# Designing a nanobody against TerB

The target is the tellurite resistance protein TerB from Hyphomicrobiales, possibly just one domain of it: MGFAVEKSRTIISAMILGRKVTAQDVAWLRREVFADGEVTRESAEELFAVVRAGMSNAPEWTELFVELITDYVVWQSRPTGVVTDEEAEWLIGRADECKSLDALAALVNVLAEAHRAPQWFVTAVRARALQWPGVEAALRARA

The starting nanobody is: QVQLQESGGGLVQAGGSLRLSCAASGNTFSLLMMGWYRQAPGKEREFVAAIKSYGRTFYADSVKGRFTISRDNAKNTVYLQMNSLKPEDTAVYYCASLKYGYWGQGTQVTVSS

Co-folded model of the target and the binder:
Amino acid sequence: MGFAVEKSRTIISAMILGRKVTAQDVAWLRREVFADGEVTRESAEELFAVVRAGMSNAPEWTELFVELITDYVVWQSRPTGVVTDEEAEWLIGRADECKSLDALAALVNVLAEAHRAPQWFVTAVRARALQWPGVEAALRARA
Amino acid sequence: QVQLQESGGGLVQAGGSLRLSCAASGNTFSLLMMGWYRQAPGKEREFVAAIKSYGRTFYADSVKGRFTISRDNAKNTVYLQMNSLKPEDTAVYYCASLKYGYWGQGTQVTVSS
């Protein structure tokens, strides 16, 4: 376990405890923690914990969060480019715990980037988007 | 609207190399996630490689280590460098932006044994 991983846990712990995520924090996380692009289940859980904290974070946080969750679910899980039933169930569960536009944005982007996804997942994402008219319109244009 | 045009396909011996190009027109290319997909006769289309707008790349297991996807945003072009080609790589190759539903018309790659 490297130095950057231990330092990232300290920073992420503060964000989970309610410290607002700034654009500078996002730049640091990209450069020092996620430079190789690898996202573990453990990291993905921590990213969701930050979103669950409910802070009004910088817009760059939403971009990073959506990118990393999508990479984990779609691009790093096997088969590559495919949302599996197991990952879809996990993702929906974590998103439901958040009640957050960040989590919904991640669901929408996962669906948009995946080559294949379970039909129940497609339906579930669309149902959740109905509560947010701007997101629903974006999903309808894609269908 | 974005139009995608593949080129660079052809006939090559096993072990050889080809470089495919995909030229994009009519939109802001630098913002698109781009990918390569392939379809052999009688088979379903399969994912080959993807490149995010910011440059991160992903590959199907069957091509990892042999194929390299890249992009040149100044030329609005995506490339697929295919090395160590095998007969199993024989297919029509499509360039695409799945997020926006754009597809090229395809270019044939045939790898002879």

Residues are numbered sequentially along each chain, without an antibody numbering scheme. The site spans the target's helical residues Asp71, Trp75 and Glu113 and nearby loops carrying Gly37, Arg78 and His115. The binder meets it with its three CDR loops and part of its framework.

All structures and binding changes here are computed by a model, and none is measured. Each step mutates the incumbent, the best design so far, and is compared with it.

## Step 1: p.Phe58Trp, p.Leu98Asp and p.Tyr100Phe

What follows from enlarging a CDR2 ring while adding an acid and removing a hydroxyl in CDR3?

Prediction: The variant is predicted to bind far worse. In the incumbent, Phe58 rests on target Trp75, Leu98 rests on target His115, and Tyr100 grazes target Arg142. The variant has no reliable pose, and the blame cannot be divided.

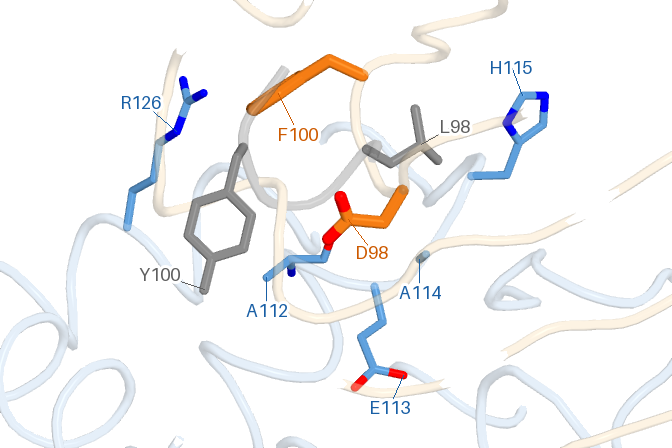
p.Leu98Asp and p.Tyr100Phe near target Glu113 and His115, with old side chains gray, new ones orange and target residues blue. Dashes in these pictures mark polar contacts in a single prediction; the discussion ignores those that don't recur across predictions.

## Step 2: p.Lys99Phe

How does an aromatic ring compare with lysine in CDR3?

Prediction: The mutation is expected to hurt greatly. Lys99 hydrogen-bonds to target Asn109 and Arg142, the latter through backbone, lies against Ala112 and forms a salt bridge with Glu113. The model cannot place the variant with confidence, plausibly because phenylalanine offers neither a charge nor a side-chain hydrogen-bond donor.

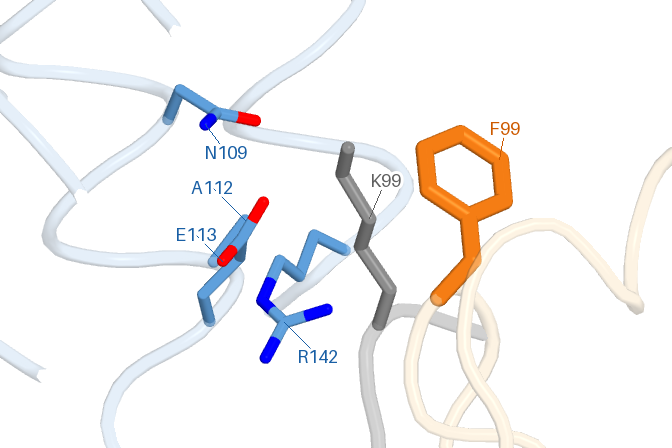
p.Lys99Phe, overlaid on the incumbent's pose, with target Asn109, Ala112, Glu113 and Arg142.

## Step 3: p.Met33Tyr, p.Tyr54His and p.Tyr100Trp

What happens with a new aromatic side chain in each CDR?

Prediction: The predicted effect is strongly negative. Met33 lies against target Trp75 and Glu113, while Tyr54 and Tyr100 only brush target Glu67 and Arg142, respectively. A rigid ring at 33 might crowd the interface, but with no dependable pose, the cause remains open.

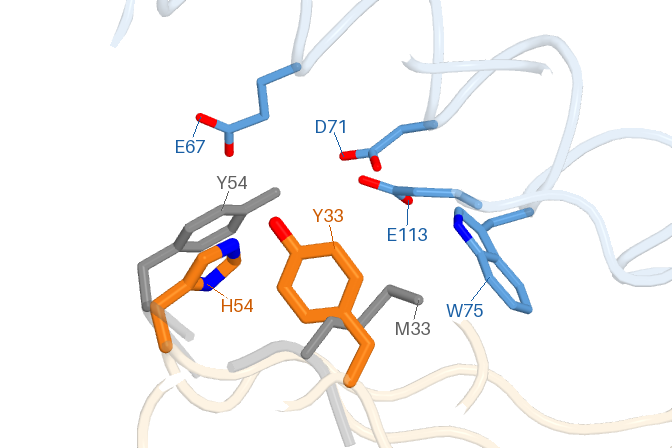
p.Met33Tyr and p.Tyr54His with target Glu67, Asp71, Trp75 and Glu113.

## Step 4: p.Arg56His, p.Lys99His and p.Tyr100Trp

What if histidines replace two basic residues, alongside a larger ring at 100?

Prediction: These mutations are expected to reduce affinity sharply. In the incumbent, CDR2's Arg56 pairs with target Asp71 and hydrogen-bonds to the Gly37 backbone, while Lys99 pairs with target Glu113. Histidine is shorter and mostly neutral, so it probably sustains neither salt bridge, though no trustworthy pose emerges to show this.

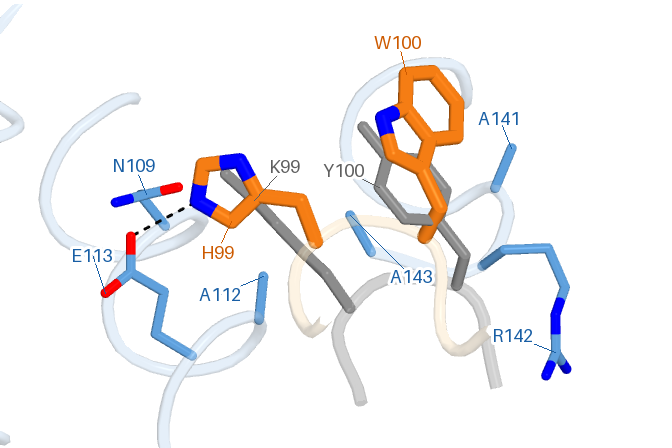
p.Lys99His and p.Tyr100Trp with target Asn109, Glu113 and Arg142.

## Step 5: p.Tyr54Arg

What does an extra positive charge do in CDR2?

Prediction: The variant is predicted to bind better and becomes the incumbent. Where tyrosine only skims target Glu67, Arg54 forms a salt bridge with it. It also lies against target Arg30, and the new pairing apparently outweighs that like charge. Elsewhere, framework Phe47 gains contact with target His115.

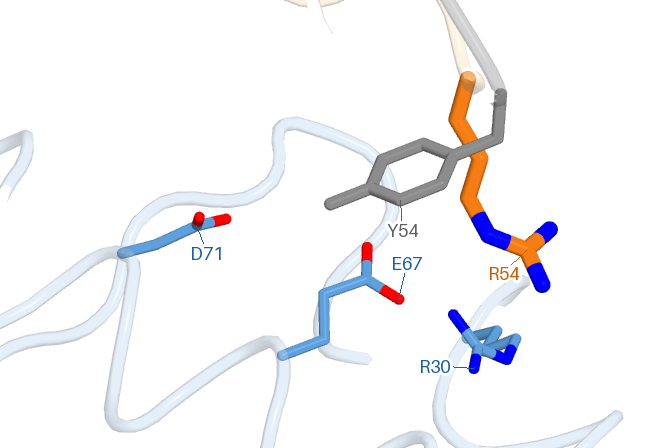
p.Tyr54Arg with target Arg30, Glu67 and Asp71.

## Step 6: p.Arg56Pro, p.Leu98Met and p.Tyr100Thr

How does a CDR2 proline fare with two uncharged replacements in CDR3?

Prediction: The combination is predicted to be very harmful. Pro56 loses arginine's hold on target Gly37, Glu38 and Asp71. Met98 leans on target Trp75 instead of His115, and Thr100 makes no lasting contact. Binder Ala50 and Lys99 also lose packing. The missing salt bridges are a likely contributor, although no mutation is isolated.

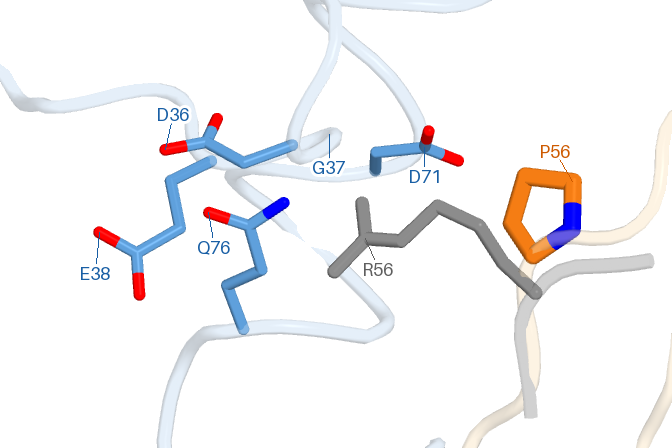
p.Arg56Pro with target Gly37, Glu38 and Asp71.

## Step 7: p.Tyr100Ser

What comes of shrinking this CDR3 residue alone?

Prediction: The mutation is expected to hurt badly. Ser100 gives up only faint contacts with target Arg142 and Ala143, and binder Lys99 even gains packing against target Glu113. The contacts do not explain so large an effect.

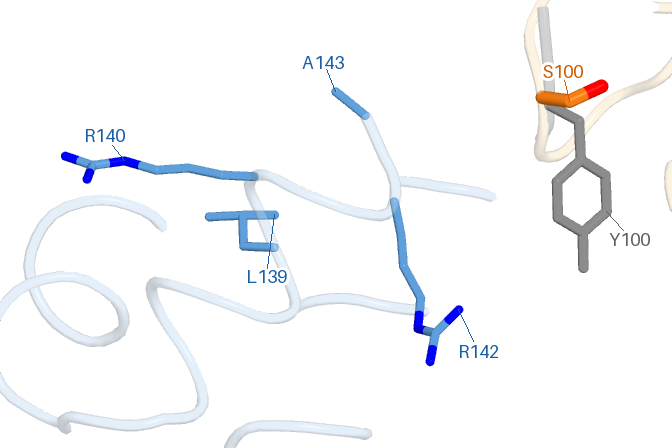
p.Tyr100Ser with target Arg142 and Ala143.

## Step 8: p.Phe58Thr

How does a small polar residue serve at position 58?

Prediction: The variant is predicted to bind much worse. Phe58 sets its ring against target Trp75, and with threonine the model finds no convincing pose. Threonine probably covers too little of that broad indole surface.

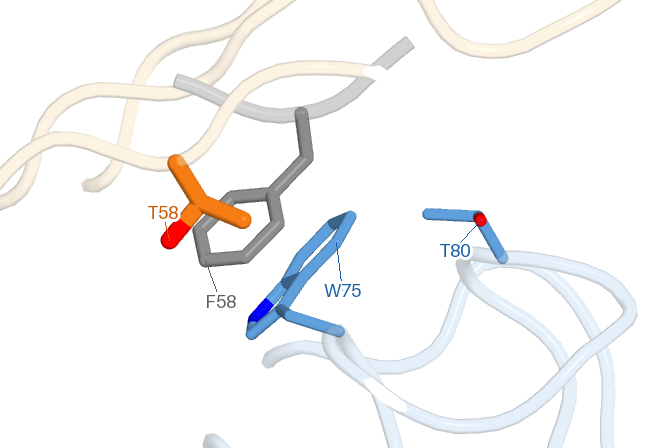
p.Phe58Thr with target Trp75 and Thr80.

## Step 9: p.Leu32Ile, p.Phe58Tyr and p.Tyr100Asn

What about two conservative swaps together with an amide at 100?

Prediction: A large negative effect is predicted. Tyr58 keeps the contact with target Trp75 and adds a hydrogen bond to Asp71, but binder Arg56 loses its salt bridge to that aspartate, suggesting competition. Asn100 loses tyrosine's faint contacts, and CDR1 position 32 has no stable contact either way. Given step 7, the change at 100 could also be responsible.

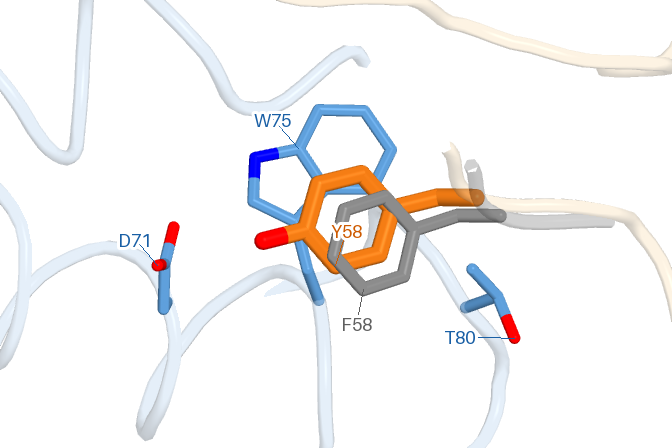
p.Phe58Tyr with target Asp71, Trp75 and Thr80.

## Step 10: p.Ser53Arg, p.Thr57Ile and p.Leu98Ile

What do another arginine and two isoleucines bring?

Prediction: Together they are expected to enhance affinity, and all three carry forward. Ile98 nestles against target Trp75 and Glu113, whereas leucine touches His115. CDR2 positions 53 and 57 have no persistent contact before or after. Binder Lys52 trades target Glu113 for Glu67, and framework Arg45 gains a backbone hydrogen bond to target His115. Better packing may contribute, but no mutation can claim the credit.

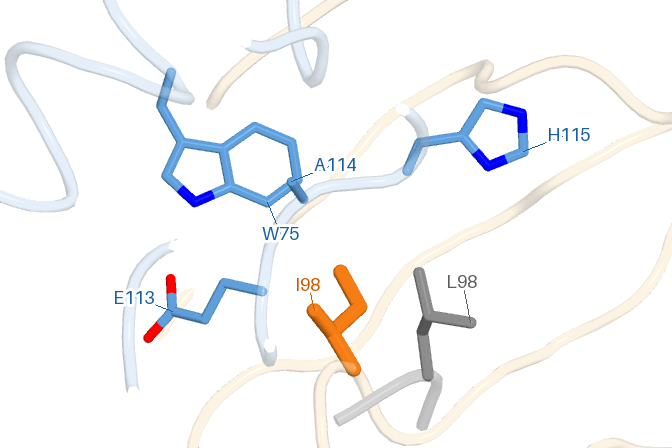
p.Leu98Ile with target Trp75, Glu113 and His115.

## Step 11: p.Arg56Gly

What happens when position 56 has no side chain?

Prediction: The mutation is predicted to be harmful. Gly56 forfeits hydrogen bonds to the backbone of target Asp36 and Gly37 and salt bridges with Glu38 and Asp71. Binder Arg54 also loses target Glu67. Arginine's reach and charge appear to suit this acidic patch.

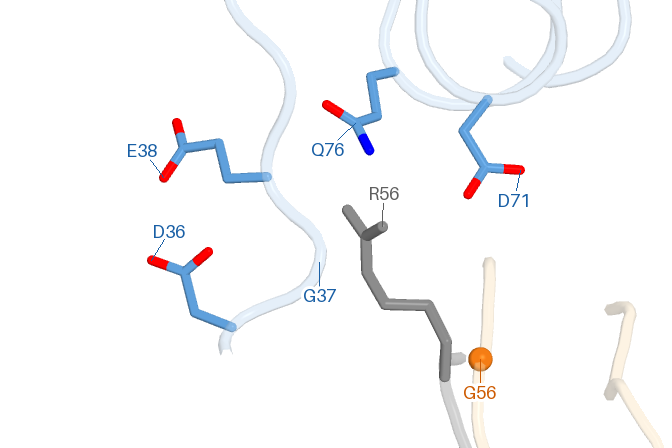
p.Arg56Gly with target Asp36, Gly37, Glu38 and Asp71.

## Step 12: p.Met33Ser, p.Tyr100Asp and p.Gly101Arg

How does a smaller CDR1 residue combine with opposite charges in CDR3?

Prediction: The predicted effect is positive, and this variant becomes the incumbent. Ser33 gives up packing on target Trp75, Asp100 gives up target Ala143, and Arg101 just brushes target Ala112. Meanwhile, binder Lys52 returns from target Glu67 to Glu113, and Arg54 gains a salt bridge with target Glu63 and packing on Arg30. The benefit may therefore be indirect, and it belongs to the set. Despite step 7, tyrosine at 100 is dispensable in this company.

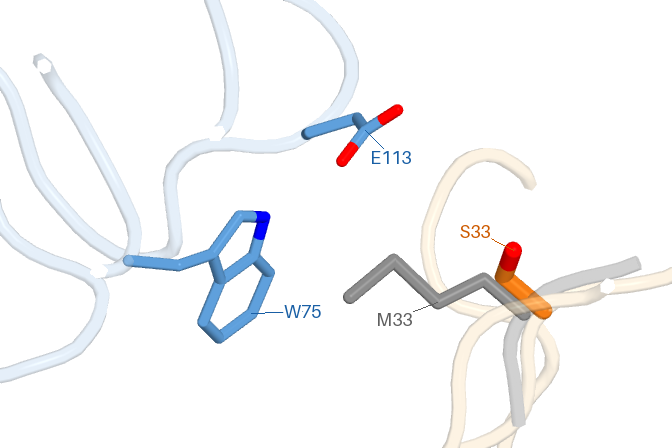
p.Met33Ser with target Trp75 and Glu113.

## Step 13: p.Arg54Gly

Arg54 sits among charges of both signs, so what does removing its side chain do?

Prediction: The mutation is expected to reduce affinity. Glycine escapes the like charge of target Arg30 but loses the packing against it and the salt bridges with Glu63 and Glu67. Binder Arg56 also loses a hydrogen bond to target Gln76. As in step 5, the attraction seems to outweigh the repulsion.

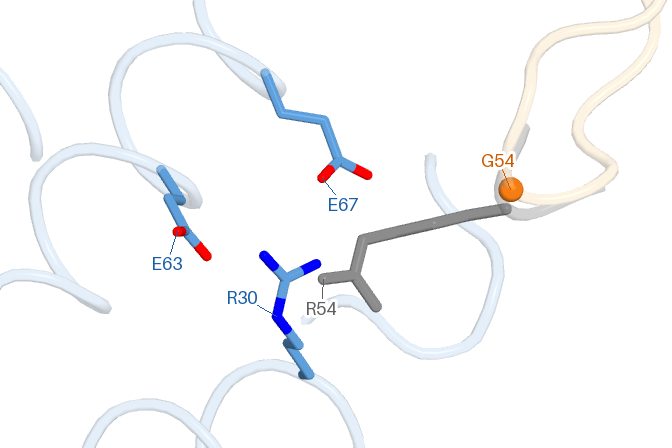
p.Arg54Gly with target Arg30, Glu63 and Glu67.

## Step 14: p.Arg53Asn

What if the neighboring arginine becomes a neutral amide?

Prediction: The change is predicted to be harmless but no improvement, so the incumbent stays. Arg53 by now pairs with target Glu63, and asparagine drops that contact. The bridge may be worth little because Arg54 engages the same glutamate. Framework Lys64 also moves away from the like charge of target Arg78, which might compensate.

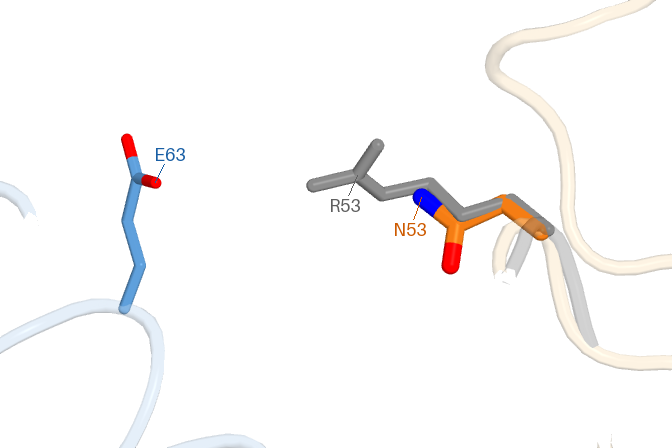
p.Arg53Asn with target Glu63.

## Step 15: p.Ala50Trp, p.Arg53Tyr and p.Arg56Asp

How do two rings and a charge reversal work out in CDR2?

Prediction: The variant is predicted to bind far worse. Ala50 fits against target Trp75, where tryptophan may be too bulky. Tyrosine cannot keep Arg53's salt bridge to target Glu63, and Asp56 would face target Asp71 with a like charge. These remain inferences, since the variant's pose is uncertain.

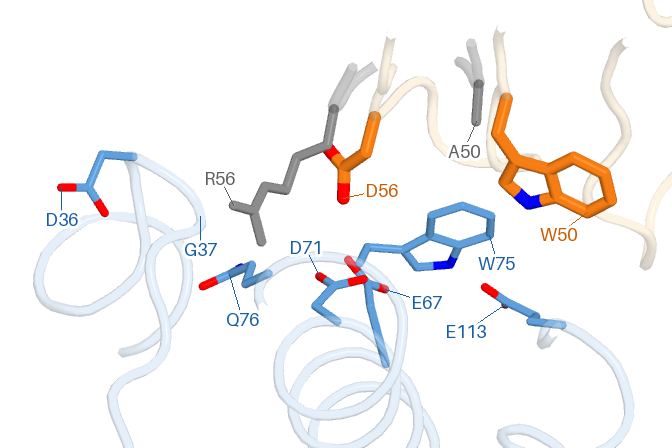
p.Arg56Asp and p.Ala50Trp with target Gly37, Asp71 and Trp75.

## The resulting design

The best design comes from step 12 and carries p.Met33Ser, p.Ser53Arg, p.Tyr54Arg, p.Thr57Ile, p.Leu98Ile, p.Tyr100Asp and p.Gly101Arg. It is predicted to bind far better than the starting nanobody, with a confidently modelled interface.

Its sequence is: QVQLQESGGGLVQAGGSLRLSCAASGNTFSLLSMGWYRQAPGKEREFVAAIKRRGRIFYADSVKGRFTISRDNAKNTVYLQMNSLKPEDTAVYYCASIKDRYWGQGTQVTVSS

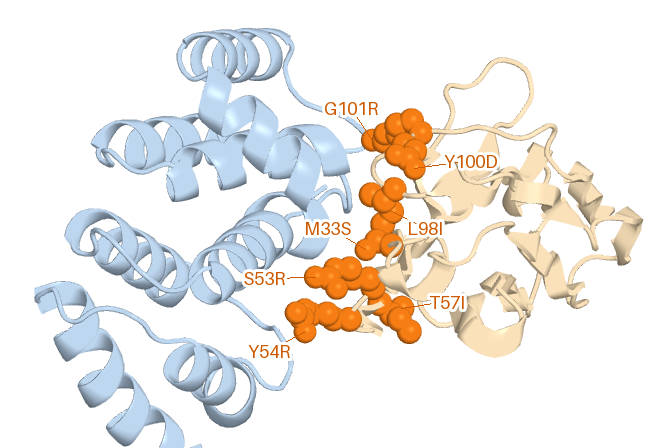
The whole final complex, with the target pale blue, the binder pale orange and side chains that differ from the start as orange spheres.

## What TerB wants from a binder

The predictions favor long, positive side chains facing the target's acids: Arg54 at Glu63 and Glu67, Arg56 at Asp71 and the Gly37 backbone, and Lys52 at Asp71 and Glu113. They also favor Lys99, which reaches target Asn109, Ala112 and Glu113. The charge at binder position 53 appears optional.

Around target Trp75, they favor nonpolar packing from Phe47, Ala50, Phe58 and Ile98, with Phe58 the one tested alone. The framework completes the modelled interface, with Tyr37 against target His115, Glu44 paired with target Arg116 and Asp61 with target Arg78.

The predictions argue against stripping the side chains from binder positions 54 and 56, putting phenylalanine at 99 or shrinking 58 to threonine. Larger rings beside target Trp75 look unpromising, though they appear only in combinations. Position 100 calls for caution, since serine alone is expected to hurt greatly while aspartate is part of the best design.